The site on the bacterial large ribosomal subunit protein uL22 poses a mixed chemical problem: exposed hydrocarbon on its helices lies beside lysines, arginines and open stretches of backbone. The binder facing this surface has 64 residues, arranged as two helices joined by an acidic loop. Structures and outcomes alike are computed, with each change's effect inferred from a predicted complex rather than measured.

Target sequence: MTSAKAITKYVRISPRKIRLAAGLIRNLPVEEASFQLQVANSKGGKLLKKTLDSAVANAETQHDLKREEMKVIEVRVDEGPRIKRARPRSRGSRHPIQKKTSHLTVVVGKE

Starting binder: DKEMLRRIRITIRRLNMTIARLMRKLDANDDDDDDSEETVKIIRAIIRLLAIVQRLREILKANQ

Predicted structure:
Amino acid sequence: MTSAKAITKYVRISPRKIRLAAGLIRNLPVEEASFQLQVANSKGGKLLKKTLDSAVANAETQHDLKREEMKVIEVRVDEGPRIKRARPRSRGSRHPIQKKTSHLTVVVGKE
Amino acid sequence: DKEMLRRIRITIRRLNMTIARLMRKLDANDDDDDDSEETVKIIRAIIRLLAIVQRLREILKANQ
Repeated sequence: MTSAKAITKYVRISPRKIRLAAGLIRNLPVEEASFQLQVANSKGGKLLKKTLDSAVANAETQHDLKREEMKVIEVRVDEGPRIKRARPRSRGSRHPIQKKTSHLTVVVGKE
Repeated sequence: DKEMLRRIRITIRRLNMTIARLMRKLDANDDDDDDSEETVKIIRAIIRLLAIVQRLREILKANQ
């Protein structure tokens, strides 16, 4: 198996939301995956598309693979650190809020 | 049967369009409130649709 990966860390979207976009592209040819993410045009989809494009570029550089030969081998979403933040709610009262972050890993390659 | 496989591909396309619309609706919700009733309902709907798409794709793969 010839593959390359890309990782984008500390994205400000929850793992639950990004995992939905990951579900769109698992096991698809790279061209189809890129199209699905473009059509979806969601926050998670855009970030995942950037990571996918980086993985494809890595595969082209490292293994001289053609884009048409590649498929998405693995998409992994890991929980990142949480960021504490106070946000006014209900008549200006403050509630502690933890903003979730994620780490994205996309592996592409030729079987 | 080839006609059934064509209908499955059309169904997948329609389901992916619905998933896309729901994902965009989810973006309009507060990013910090993954536990709201509306957000949970939308996420569950998307997960269900993704599972259906996956099963349909397995049918296509099995009939190649």

Initially, the binder's first helix runs past target Q36, A40, L20 and K43, and its second covers L20, G23 and L24. Its loop meets target K17, K43, K99 and K100. Each step modifies the template, meaning the best design so far.

Step 1 changes M to L at position 23, D to E at 34, L to F at 50 and R to Y at 57. Placed in the template, these shift predicted binding unfavorably. The new leucine reaches target A21 and L24 as well as L20, and the glutamate keeps S14 and K100 but releases R16. On the second helix, the ring at 50 loses target L20 and the tyrosine only grazes L28, suggesting that aromatics fit poorly there. The starting design remains the template.

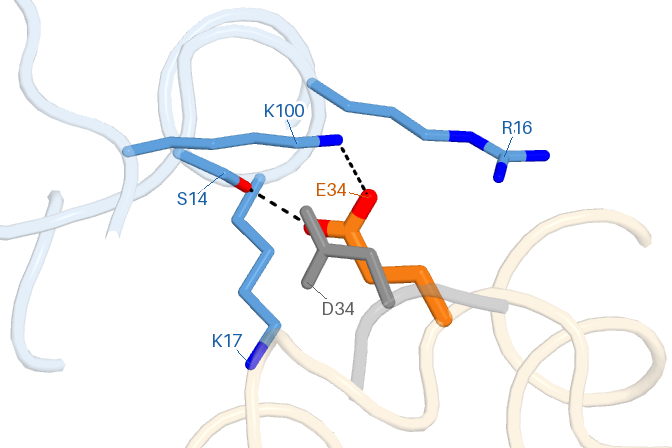
D to E at position 34, with the old side chain gray, the new one orange, and target S14, R16, K17 and K100 blue. These views use one predicted model apiece and draw its polar contacts as dashes; some don't hold up in repeat predictions, and the text doesn't count them.

Step 2 changes D to L at position 31 and L to N at 50, rendering the binder less potent in predicted binding. The loop aspartate forms salt bridges with target K17 and K43, which neutral leucine cannot replace. Asparagine trades packing against target L20, G23 and L24 for a hydrogen bond to the G23 backbone. Either loss could be responsible, and neither change is kept.

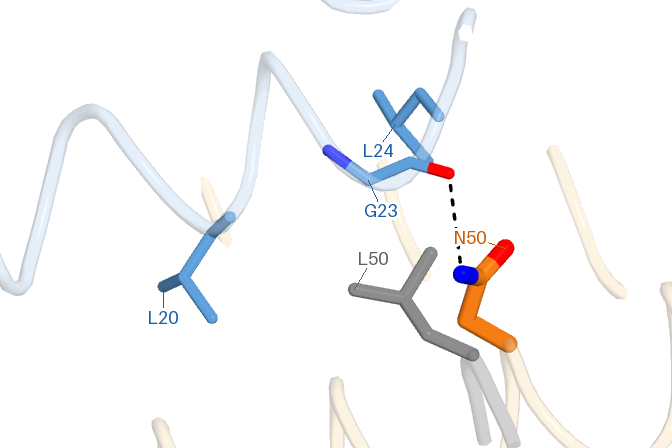
L to N at position 50, beside target L20, G23 and L24.

Step 3 changes I to V at position 19, A to G at 20, M to L at 23 and D to E at 34. Modeling suggests that the binder gains affinity. On the first helix, valine settles against target L24 and leucine adds A21 to the L20 contact, while glycine largely gives up A40. The glutamate holds target S14 and K100 but not R16. A closer hydrophobic fit is plausible, though the changes at 23 and 34 also appear in step 1, so their company matters. All four enter the template.

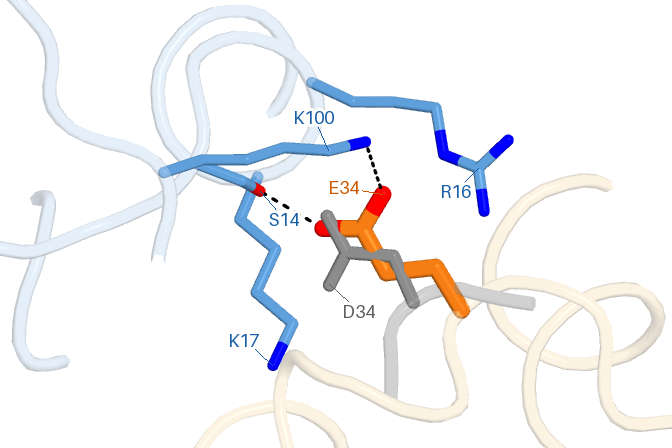
D to E at position 34, among target S14, R16, K17 and K100.

Step 4 puts L to Y at position 50 and R to P at 57 into the new template, and predicted binding shifts unfavorably. Tyrosine hydrogen-bonds to the backbone of target L20 and L24 but no longer packs against L24. Proline loses the arginine's contact with target L28 and its salt bridge to E32; lacking a backbone NH, it may also disturb the second helix. The template stands.

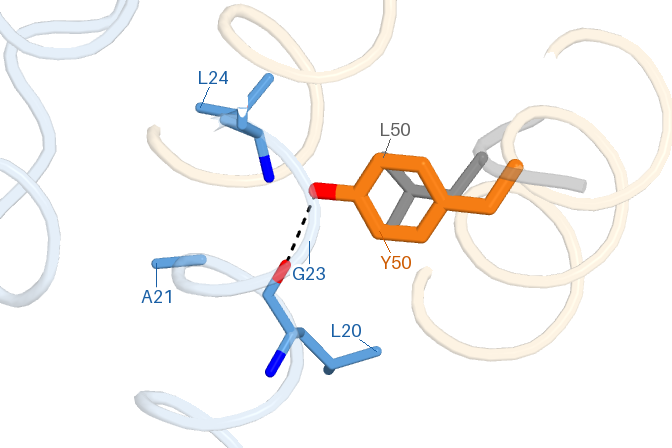
L to Y at position 50, with target L20, A21, G23 and L24.

Step 5 changes N to F at position 16, R to G at 24, D to N at 32 and L to W at 50. These make the modeled binder far less potent and are discarded. Phenylalanine touches target L28 and Q36 but cannot keep the hydrogen bond to Q36, and glycine loses the bond to the A40 backbone. Neutralizing position 32 removes salt bridges to target R87 and K99, while tryptophan retains G23 without L24. The polar losses may add up.

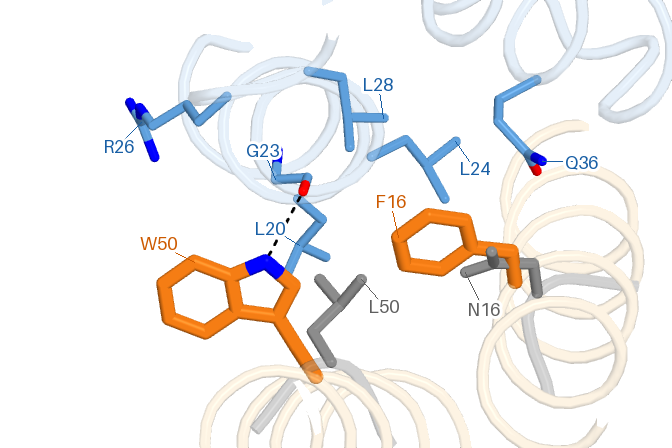
L to W at position 50 and N to F at 16, with target L20, G23, L24, R26, L28 and Q36.

Step 6 changes N to E at position 16 and D to L at 27. Modeling suggests a large loss of affinity, so the template stays. The variant cannot be placed reliably on the target, leaving only the old contacts as evidence. The asparagine hydrogen-bonds to target Q36, and the aspartate to the K43 backbone, a role that a leucine side chain cannot fill.

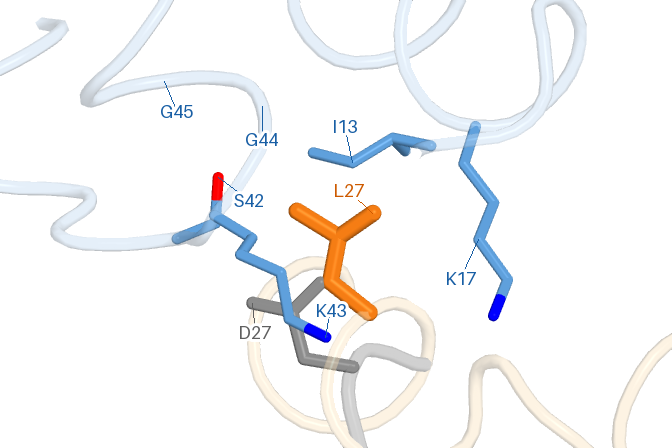
D to L at position 27, overlaid on the template's pose, with target I13, K17, S42, K43, G44 and G45.

Step 7 changes L to Q at position 26, I to F at 46, L to Q at 50 and R to W at 57. In the template, they shift predicted binding sharply for the worse and are dropped. The original residues rest against target K17, L20, G23, L24 and L28. Added polarity and bulk may spoil that fit, but the new arrangement is too uncertain to tell.

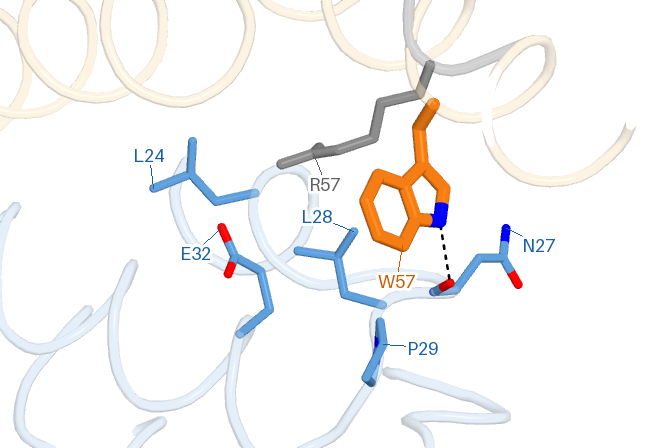
R to W at position 57, near target L24, N27, L28, P29 and E32.

Step 8 changes V to Y at position 19, G to W at 20, L to Y at 26 and E to Q at 34, leaving a binder predicted to be much less potent. No dependable binding geometry emerges. Three large rings could crowd the first helix where it faces target L24, A40 and K17, and glutamine lacks the charge that pairs with K100. None is retained.

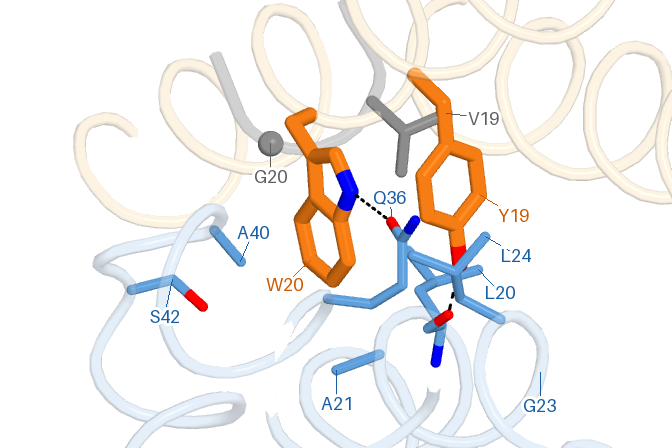
G to W at position 20 and V to Y at 19, with target L20, A21, G23, L24, Q36, A40 and S42.

Step 9 changes T to G at position 39, I to E at 47, L to N at 50 and R to Y at 57. The modeled binder loses much of its affinity, and the set is rejected. Position 39 has no lasting contact either way, and tyrosine lies against target N27 and L28 without the arginine's bridge to E32. Positions 47 and 50 surrender packing against target L20 and L24, probably because polar groups cover leucines poorly.

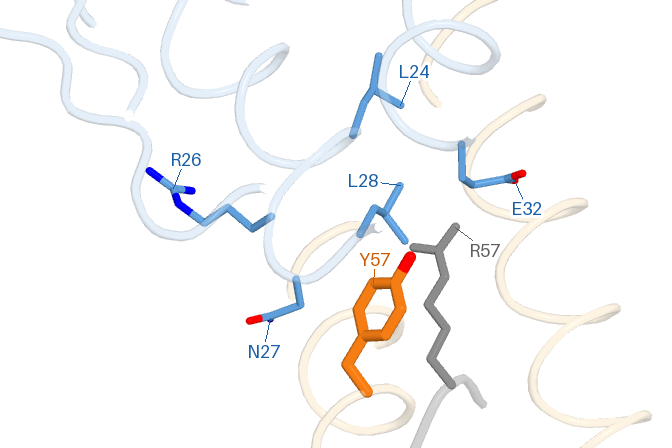
R to Y at position 57, beside target L24, R26, N27, L28 and E32.

Step 10 changes L to I at position 5, G to A at 20, E to D at 34 and L to Q at 50. Together they move computed binding unfavorably and are set aside. Position 5 stays off the interface, and alanine regains target A40. Aspartate bonds through its backbone to target R16 but loses S14 and K100. Glutamine exchanges target L24 packing for a bond to the L20 backbone, possibly another poor trade.

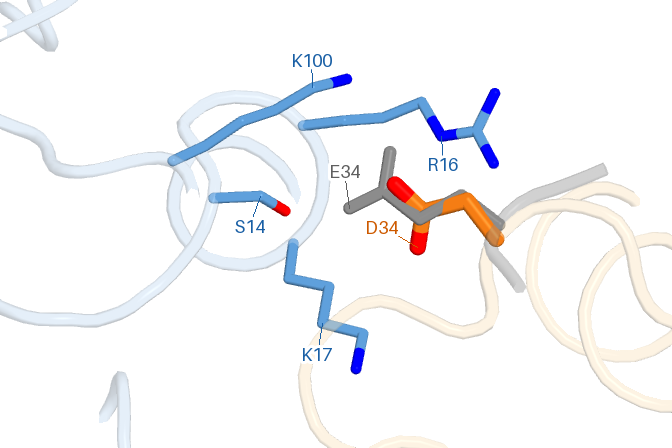
E to D at position 34, with target S14, R16, K17 and K100.

Step 11 changes N to Y at position 16, R to T at 24, L to Q at 26 and L to T at 50. These render the binder far less potent in the prediction. Glutamine preserves the contacts with target K17, but the hydrogen bonds from 16 to Q36 and from 24 to A40 disappear. Both threonines seem too short, one skimming target N41 and S42, the other missing L24. The template is unchanged.

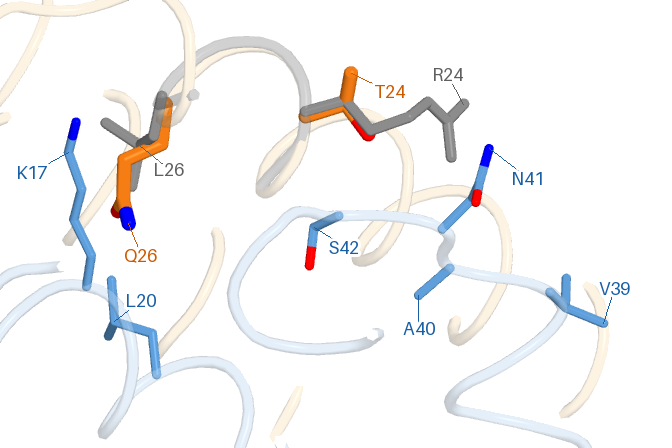
R to T at position 24 and L to Q at 26, with target K17, L20, V39, A40, N41 and S42.

Step 12 changes R to L at position 24, E to P at 34, T to I at 39 and I to L at 46. Modeling suggests that affinity falls, and none is adopted. Leucine at 24 touches target S42 without bonding to A40, proline abandons S14 and K100, and leucine at 46 leaves L20. Position 39 remains unengaged. The whole binder also shifts, which obscures individual contributions.

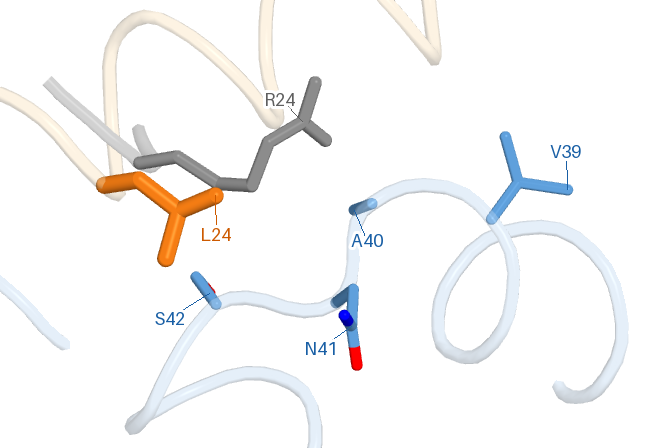
R to L at position 24, facing target V39, A40, N41 and S42.

Step 13 changes N to I at position 29 and T to G at 39. Placed in the template, the pair shifts predicted binding favorably. Position 29, previously just brushing target K17, now hydrogen-bonds to it through the binder's backbone, as position 26 ceases to. Binder D31 gains target K100, and binder E34 leans against K17. Glycine, like the threonine before it, makes no steady contact, so the benefit may come indirectly from a reshaped loop. Both changes are carried forward.

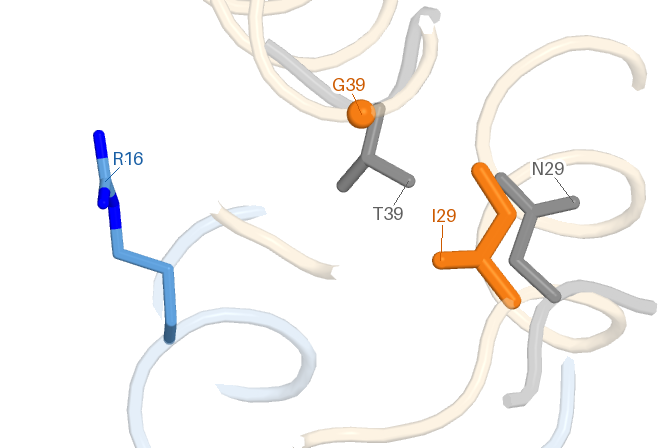
N to I at position 29 and T to G at 39, with target R16.

Step 14 changes E to W at position 34 and L to N at 50, making the binder's expected binding far less potent. Tryptophan lies against target R16 and K17 but forfeits the S14 hydrogen bond and K100 salt bridge. Asparagine bonds to the backbone of target L20 and lets go of L24. The new contacts apparently fail to repay those lost, and the template holds.

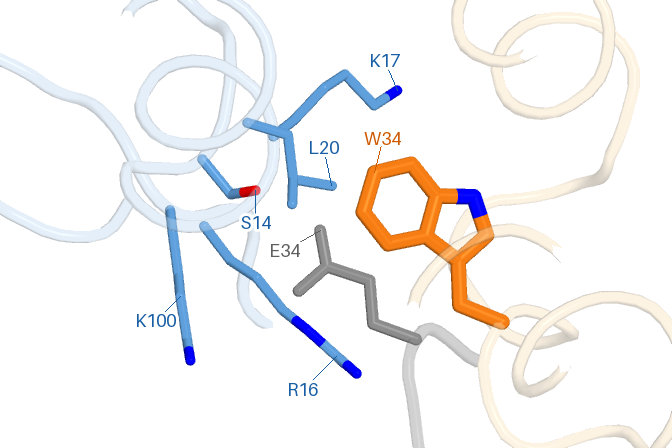
E to W at position 34, among target S14, R16, K17, L20 and K100.

Step 15 changes L to Q at position 23 and L to W at 26. Modeled affinity drops steeply, and both are discarded. There is no trustworthy placement from which to read new contacts. Glutamine would bring an amide to the nonpolar target L20 and A21, and tryptophan might crowd K17, but both explanations are conjecture.

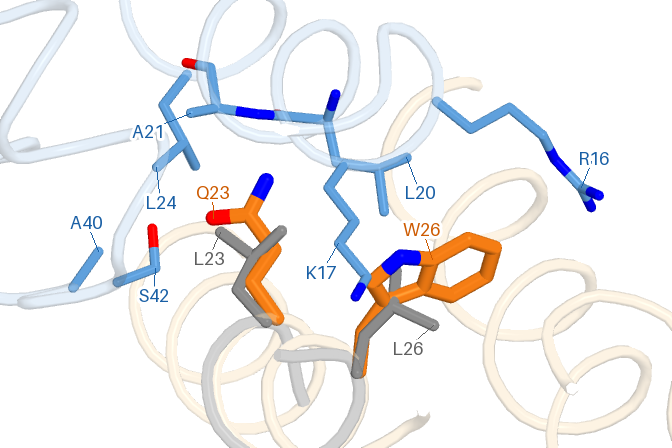
L to Q at position 23 and L to W at 26, with target R16, K17, L20, A21, L24, A40 and S42.

Step 16 changes L to D at position 26 and D to V at 31, a pair that shifts the template's predicted binding very unfavorably. Aspartate at 26 still touches target K17 and adds a backbone hydrogen bond, but forms no salt bridge. Valine loses the bridge to target K17 and the bond to the K100 backbone. An acid on the helix seemingly cannot replace the one in the loop, and neither change stays.

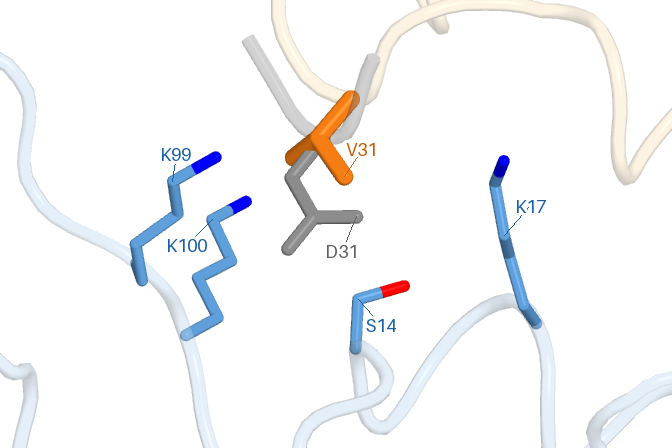
D to V at position 31, near target S14, K17, K99 and K100.

Step 17 changes I to V at position 29, E to D at 34, I to V at 43 and I to A at 47. These render the modeled binder less potent and are not kept. Both valines preserve their predecessors' contacts. Aspartate keeps target K100 and gains a backbone bond to R16 but loses S14 and K17, while alanine scarcely reaches L20. Shorter reach at 34 or 47 could explain the decline.

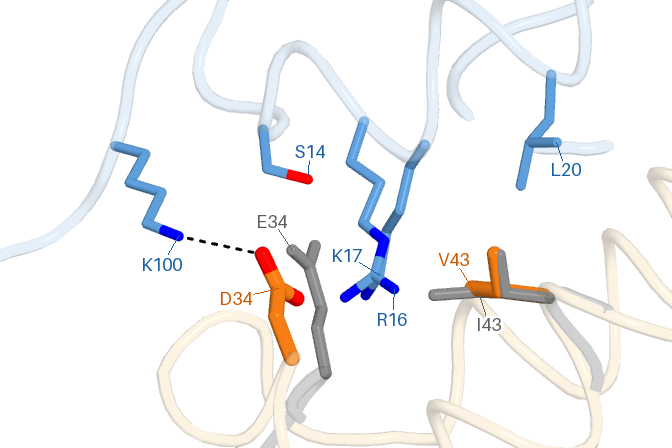
E to D at position 34 and I to V at 43, with target S14, R16, K17, L20 and K100.

The best design combines the changes from steps 3 and 13, and its predicted binding is far better than the starting binder's, with a confidently modeled interface.

Final binder: DKEMLRRIRITIRRLNMTVGRLLRKLDAIDDDDEDSEEGVKIIRAIIRLLAIVQRLREILKANQ

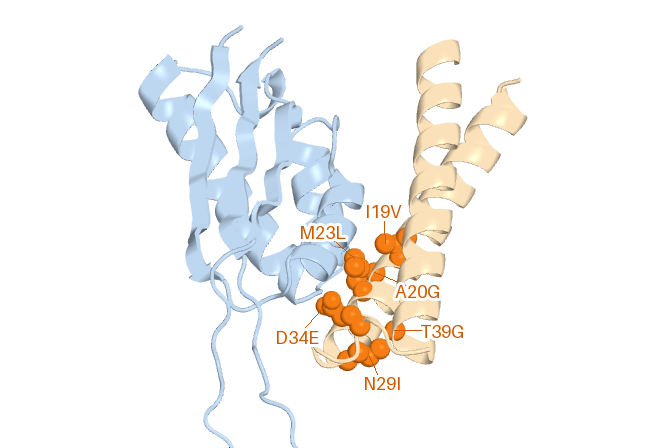
The final complex, with the target pale blue, the binder pale orange and side chains that differ from the start as orange spheres.

The predictions favor aliphatic cover over target L20, A21, G23 and L24, supplied by binder V19, L23, I43, I46, I47 and L50, with binder L26 against target K17. Around that patch they favor hydrogen-bonding side chains: binder N16 for target Q36, binder R24 for the backbone of target A40, and binder D27 for that of target K43. Binder R57 lies against target L28. In the loop, they favor acids at 31 and 34 to meet target K17 and K100, with glutamate at 34 also reaching S14. Isoleucine at 29 and glycines at 20 and 39 accompany this arrangement.

Because changes always come in groups, each positional preference is an inference. The predictions disfavor sets that put large rings on the contacting helix faces, remove the loop's charges, or trade hydrocarbon packing for a backbone hydrogen bond. Every set that replaces leucine at position 50, whether with an aromatic or a polar residue, lowers predicted binding.